Designing a minibinder against an ATP-binding protein

Our target is an ATP-binding protein from an Actinomycetota bacterium, possibly a single domain of it.

Target sequence: MGSDIVLTVPAQSAYVTLARAATAAACAQADFPLDRLDDIRLAVDEACALVIADAPDGADLQVVLTVEGNHITIVVQGPSRRELPVATNTFAWTVLTALVDEVSTDVSDGSLSIRMQASGVESVAL

Starting minibinder sequence: GLTERERLEQAKRSAKYFRGLLAERYPELADSVEARAALHELFDRGVPSDREFDEVMDRIAARR

Predicted complex (target, then binder):
Amino acid sequence: MGSDIVLTVPAQSAYVTLARAATAAACAQADFPLDRLDDIRLAVDEACALVIADAPDGADLQVVLTVEGNHITIVVQGPSRRELPVATNTFAWTVLTALVDEVSTDVSDGSLSIRMQASGVESVAL
Amino acid sequence: GLTERERLEQAKRSAKYFRGLLAERYPELADSVEARAALHELFDRGVPSDREFDEVMDRIAARR
């Protein structure tokens, strides 16, 4: 029995609030500090915006949240005509990189995905 | 120049600031994909002033 939460909504900005709410609930249930929860929620908002921007009319957005202990993995994906993933030399990507511990993007089978990972405690890289 | 840590912190602060400013000054655009895309494009040119931000968002709001 997994701890995955799978959300499918129309790929429209009005529905991103549901992804934000689900993310907040998952982090809160896992007892993440509030400032960390806020960072992760903002990251989900930005990732959803990136995927929605390239989504064809009538497309859905899927958000998969996986919580294991003090870790959350978030995959945001939707249909896309892109041949390459989103550019990683942009403000949006820099923001994602700053908000979570790891972020990556991929295009496969007509789908754009953004994968994010974060612990409830900010990584101390040193 | 800025260290990588400082650059990432600056980006995080800027994102939170302008996201809040969008919601406060242009609530009709707060969830707009167009407005968010415009903000991201503006940031590709460097960190904008509040005036530059308002000029862009005023244009988008006027089209609606």

Every structure and every effect on binding described here is computed, and none has been measured.

Trial 1. We begin with A11G, which is predicted to impair binding. In the binder's first helix, A11 rests against the target's T94. With glycine there, the design has no reliably predicted placement, so we cannot read its new contacts. Glycine removes the methyl group and tends to loosen helices, and either effect could be responsible. The starting design remains the running best.

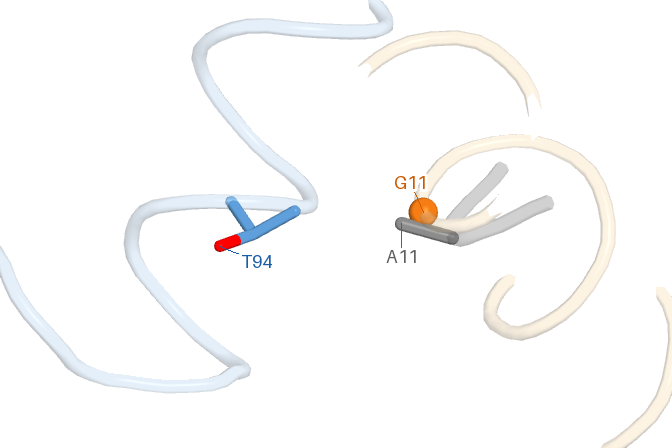
A11G is shown near target T94, with the old side chain in gray, the new one in orange and the target's residues in blue. Here and below, any dashes link polar atoms that lie close in one sampled model; a bond that most other predictions lack is treated as absent in the text.

Trial 2. With A15Y, the design is expected to be a stronger binder. The alanine, also in the first helix, reaches only the target's V95. Tyrosine keeps that contact, extends to the target's L42, E46 and F91, and hydrogen-bonds to E46. Its ring probably covers nonpolar surface while its hydroxyl finds a polar partner. That appears to outweigh the contacts lost between binder L8 and target T97, and between binder K16 and target L42. We carry A15Y forward.

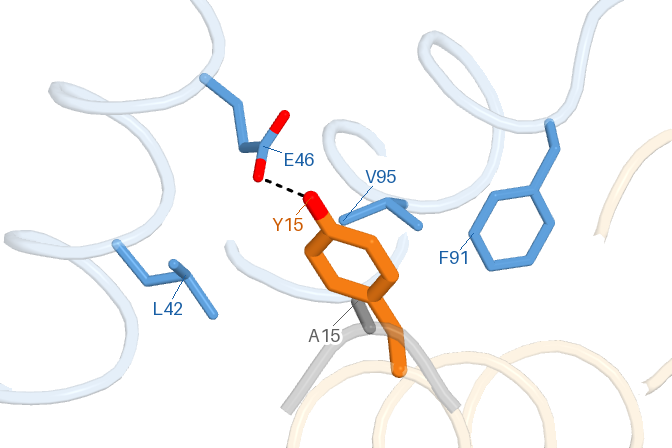
A15Y is shown with target residues L42, E46, F91 and V95.

Trial 3. V33I leaves predicted binding about the same. This valine, in the binder's second helix, only grazes the target's S13, whereas isoleucine lies against S13, A49 and I52. The added contact brings no evident benefit, so we keep valine.

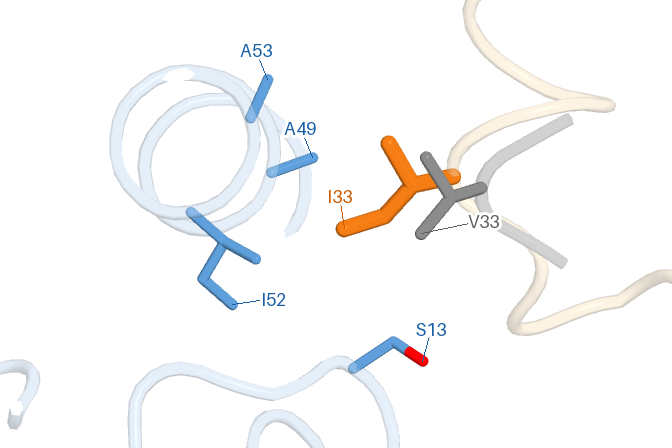
V33I is shown with target residues S13, A49, I52 and A53.

Trial 4. Next is K16L, and we expect a weaker binder. In the first helix, K16 forms a salt bridge with the target's D39, which leucine trades for nonpolar contact with the target's L42. Elsewhere, binder V33 gains target A53, while binder K12 and Y15 lose touch with target A98 and L42, respectively. Removing a positive charge beside an acidic residue is a likely cause, though those other losses may contribute. Lysine stays.

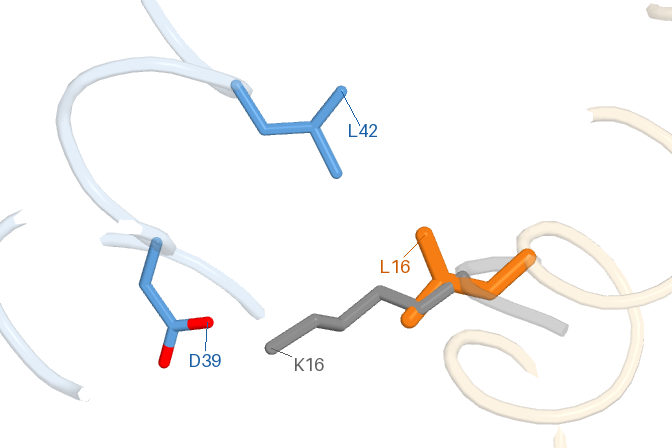
K16L is shown with target residues D39 and L42.

Trial 5. L8F is predicted to impair binding. Leucine at this first-helix position sits against the target's A98, and phenylalanine meets the target's T94 instead. Binder K16 also picks up a salt bridge to target D38 and contact with target L42, but the design still fares worse. Perhaps the rigid ring fits this stretch of target helix less well. The running best keeps L8.

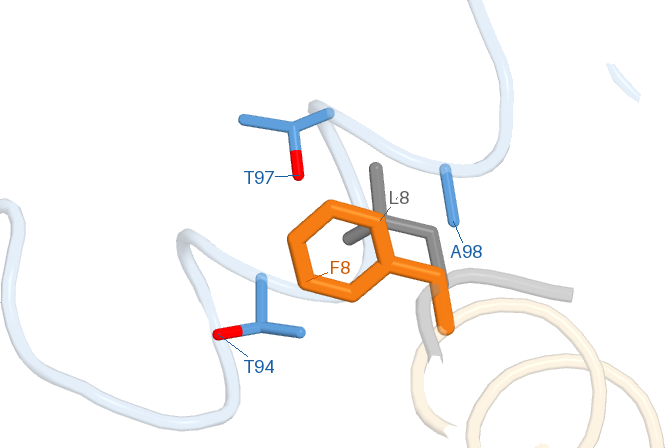
L8F is shown with target residues T94, T97 and A98.

Trial 6. R7E makes little difference to predicted binding. Neither arginine nor glutamate at this spot in the first helix holds a lasting contact with the target, which probably explains why even a charge reversal is tolerated. We leave R7 in place.

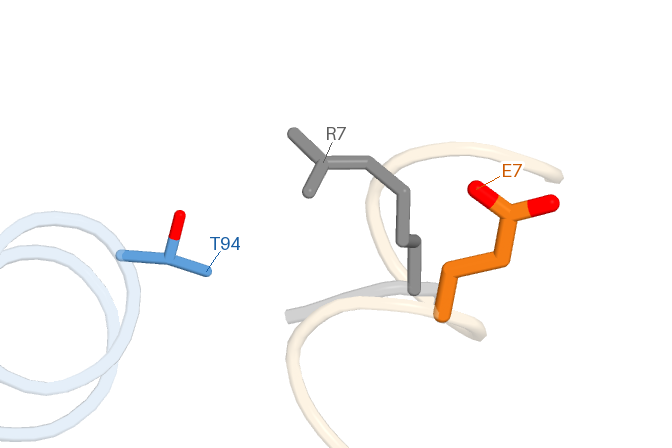
R7E is shown with target residue T94.

Trial 7. With D31E, binding is expected to be essentially unchanged. D31 lies in the loop between the binder's first and second helices and forms a salt bridge with the target's R20. Glutamate preserves that pairing, although it also comes near the like charge of the target's D45. The extra length offers no apparent advantage, and aspartate stays.

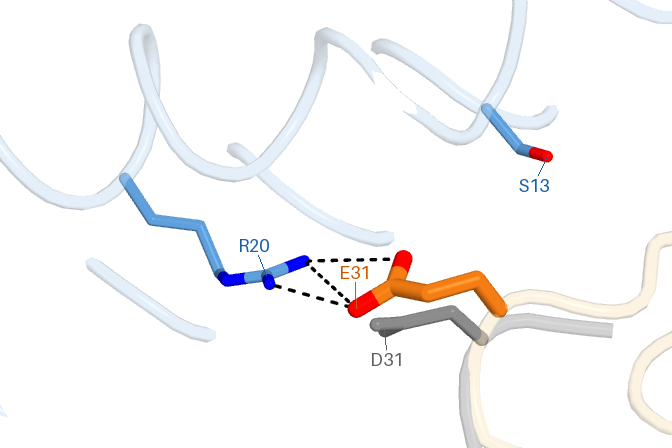
D31E is shown with target residues S13 and R20.

Trial 8. F43Y is predicted to bind about as well as the running best. Either ring, projecting from the second helix, lies against the target's F91, and the added hydroxyl shows no new partner. Binder L8 loses its contact with target A98 at no clear overall cost. We retain F43.

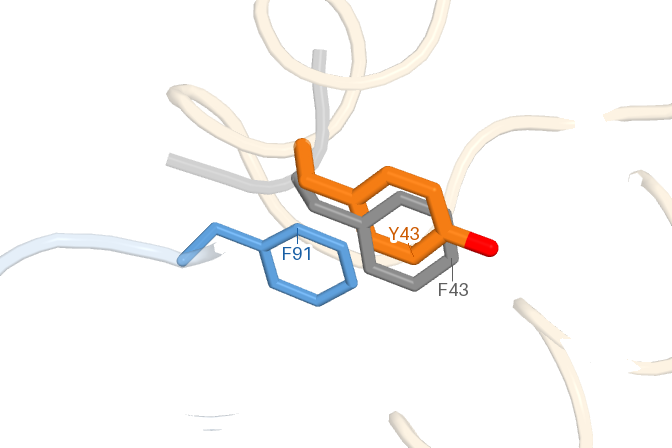
F43Y is shown with target residue F91.

Trial 9. D31T has no appreciable effect on predicted binding. Threonine gives up the loop's salt bridge to target R20, but it settles against target S13 and makes a backbone hydrogen bond with it. The new contacts may offset the loss, or the salt bridge may simply contribute little. D31 remains in the running best.

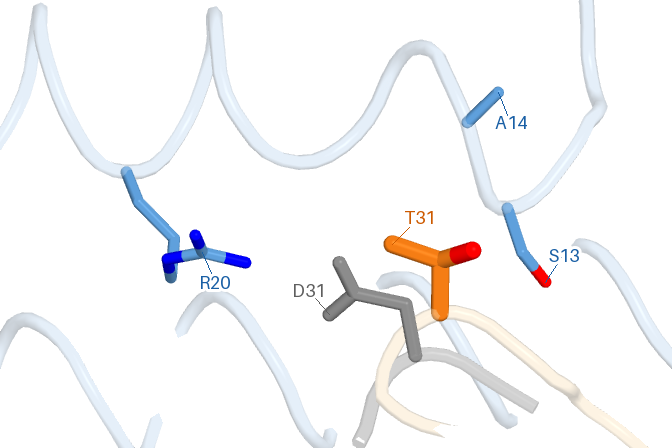
D31T is shown with target residues S13, A14 and R20.

Trial 10. D44E is predicted to improve binding. From the second helix, aspartate hydrogen-bonds to the backbone of the target's F91. Glutamate keeps that bond and also leans against F91, so its extra methylene plausibly gives a closer fit. Meanwhile, binder L8 regains target T97, and binder E9 comes near the like charge of target E122. D44E joins A15Y in the running best.

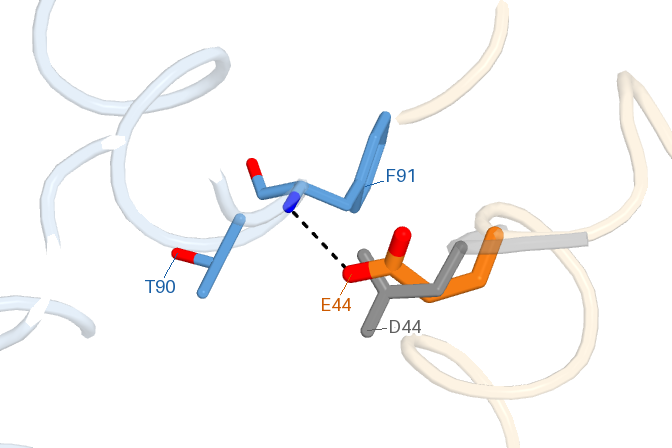
D44E is shown with target residues T90 and F91.

Trial 11. The H40G design is expected to be a much weaker binder. H40, in the second helix, hydrogen-bonds to the target's E46 and nestles against its F91 and A92. Glycine retains only a glancing contact with F91. Among other shifts, binder R36 loses its salt bridge to target E46 and approaches the positive charge of target R20. Losing both polar and nonpolar contacts, perhaps along with some helix stability, could explain so large a drop. We keep histidine.

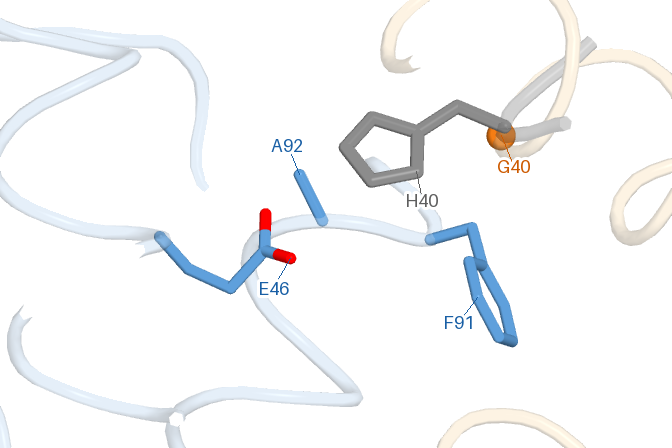
H40G is shown with target residues E46, F91 and A92.

Trial 12. For L8R, the prediction is impaired binding. Leucine now touches the target's T97 and A98, while arginine holds only T97. Like phenylalanine, it loses A98, which suggests that a compact aliphatic side chain suits this site. That contact is unlikely to be the whole explanation, since it also disappears with F43Y at no clear cost. L8 stays.

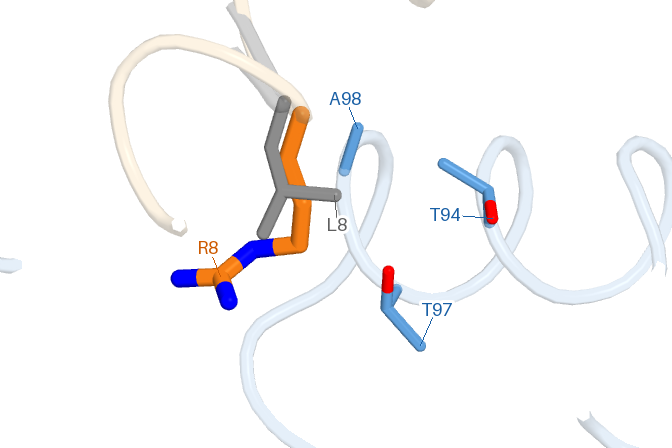
L8R is shown with target residues T94, T97 and A98.

Trial 13. A11M gives what is expected to be a stronger binder. In the running best, alanine only brushes the target's F91 and T94. Methionine makes fuller contact with both and reaches the target's V95, so its long, flexible side chain probably fills space that alanine leaves open. The gain comes even though binder L8 loses target T97 and binder E44 loses its hydrogen bond to the backbone of target F91. We carry A11M forward.

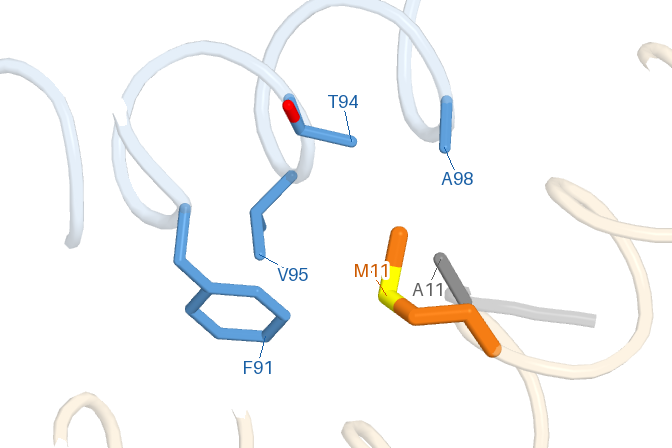
A11M is shown with target residues F91, T94, V95 and A98.

Trial 14. H40M is predicted to impair binding severely. Methionine preserves the contacts with the target's F91 and A92, but it cannot donate histidine's hydrogen bond to the target's E46. Other contacts shift too: binder R36, for instance, leaves target A49 and again nears target R20. Both replacements for H40 lose its hydrogen bond and fare badly, so we can infer that nonpolar contact alone is not enough here. The running best is unchanged.

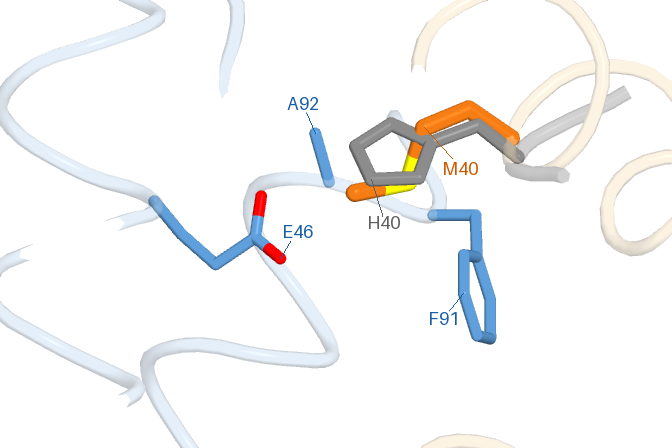
H40M is shown with target residues E46, F91 and A92.

Trial 15. K16R leaves expected binding roughly where it is. At this point, lysine forms salt bridges with the target's D35 and D39. Arginine keeps those, adds the target's D38, and lies against its D39 and L42. A positive charge facing this acidic patch seems to be what matters, with little to gain from further contacts. We stay with lysine.

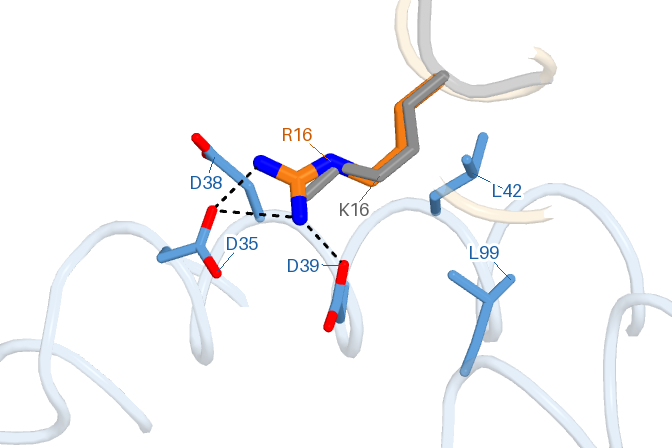
K16R is shown with target residues D35, D38, D39, L42 and L99.

Trial 16. R5P is predicted to be about neutral for binding. Neither residue makes a persistent contact with the target. Proline usually disrupts a helix, but this position is near the start of the binder's first helix, where it may be easier to accommodate. The substitution is not kept.

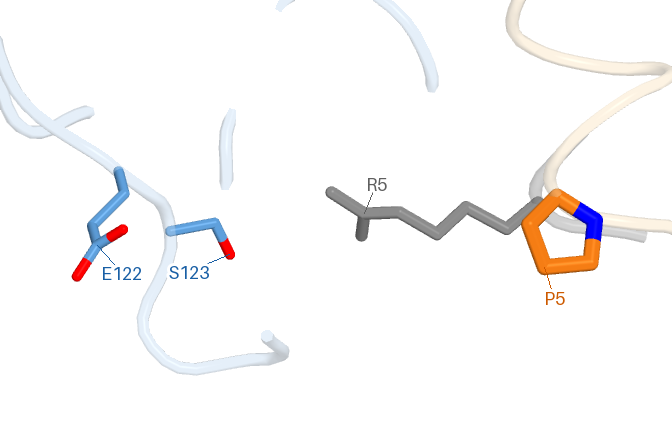
R5P is shown with target residues E122 and S123.

Trial 17. R36I is predicted to improve binding. This second-helix arginine forms salt bridges with the target's D45 and E46 and touches its A49, whereas isoleucine keeps only A49. Nearby, binder D31 gains a backbone hydrogen bond to target S13 and contact with target V16, and binder V33 reaches A49 too. Binder K16 loses its bridge to target D35. Salt bridges must repay the cost of stripping water from their charges, and a compact nonpolar residue may avoid that cost while letting its neighbors settle closer. R36I enters the running best.

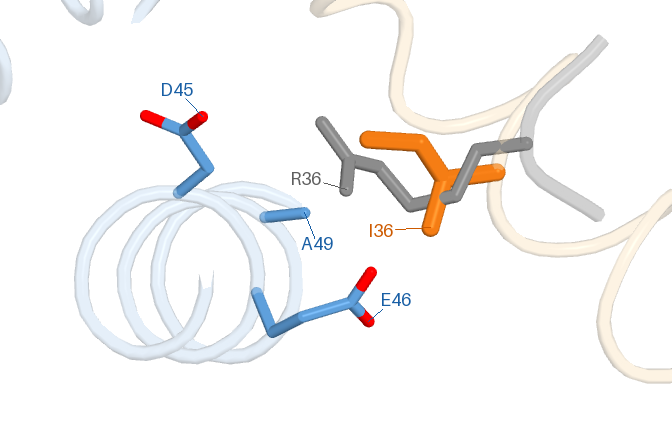
R36I is shown with target residues D45, E46 and A49.

Trial 18. We return to K16L, now in the updated design, and it is expected to be a weaker binder. Lysine's salt bridges to the target's D38 and D39 give way to leucine's contact with the target's L42. This time no other contacts are lost, which strengthens the inference that the charge itself matters. K16 stays.

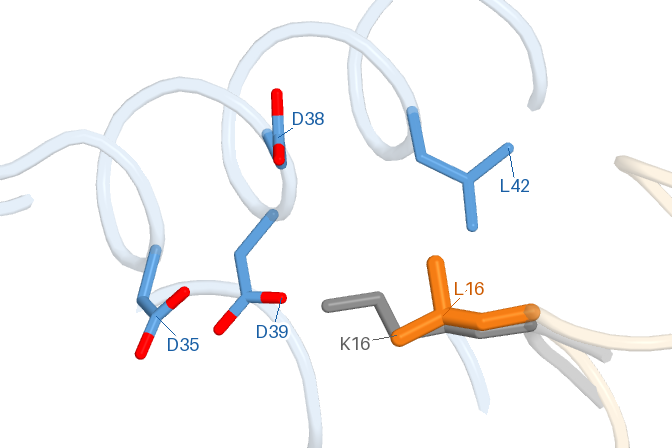
K16L is shown with target residues D35, D38, D39 and L42.

Trial 19. With Y15V, we expect a far weaker binder. Valine still touches the target's F91 and V95, but it loses tyrosine's contacts with the target's L42 and E46, including the hydrogen bond. Binder K16 picks up L42 without making up the difference. Like alanine, valine seems too short to span this site, and its branched shape may also suit the helix poorly. We keep tyrosine.

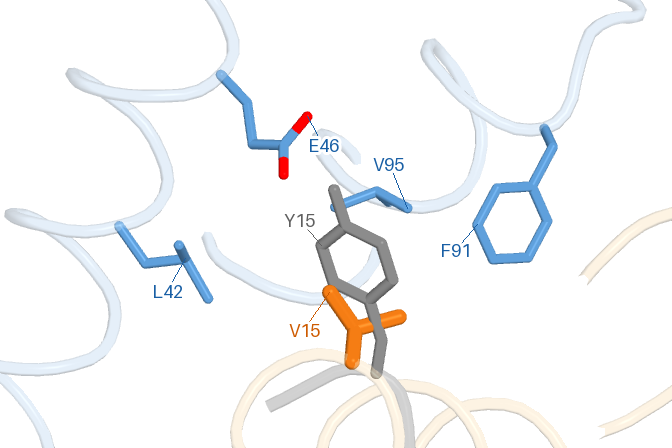
Y15V is shown with target residues L42, E46, F91 and V95.

The best design overall carries A11M/A15Y/R36I/D44E. It is expected to be a much stronger binder than the starting design, and its interface is predicted with confidence.

Final sequence: GLTERERLEQMKRSYKYFRGLLAERYPELADSVEAIAALHELFERGVPSDREFDEVMDRIAARR

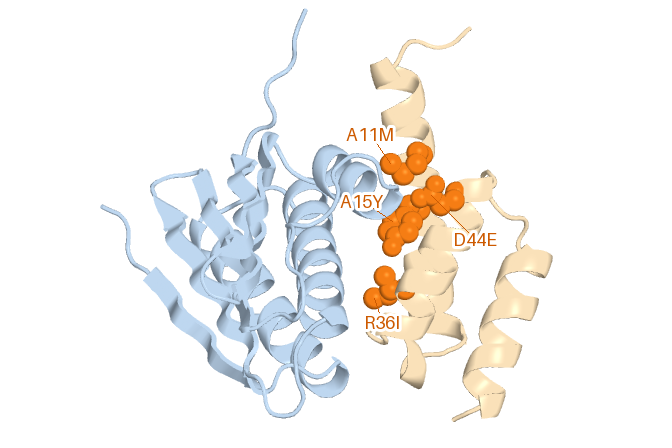
The final complex shows the target in pale blue and the binder in pale orange, with the side chains of A11M/A15Y/R36I/D44E as orange spheres.

So what does this target want from a binder? The predictions favor covering the largely nonpolar surface around its F91, T94, V95 and A98. On the binder, that means leucine at position 8, a long nonpolar side chain such as methionine at 11, and tyrosine at 15. Phenylalanine and tyrosine serve about equally at 43, and glutamate is preferred to aspartate at 44. Binder Y15 and H40 stand out because each combines contact with target F91 and a hydrogen bond to target E46.

Charge is favored selectively. Binder position 16 does best with lysine or arginine facing the target's D35, D38 and D39. Binder K12 and R19 form salt bridges with target D39 and E46, respectively, though no trial tests them. At binder position 36, beside target A49, isoleucine is favored over arginine despite the salt bridges it gives up. Binder positions 5, 7, 31 and 33 tolerate the substitutions tried.

Above all, the predictions argue against shrinking the binder's Y15 or replacing its H40 with a side chain that cannot donate a hydrogen bond. They also disfavor glycine at 11, phenylalanine or arginine at 8, and trading the positive charge at 16 for leucine.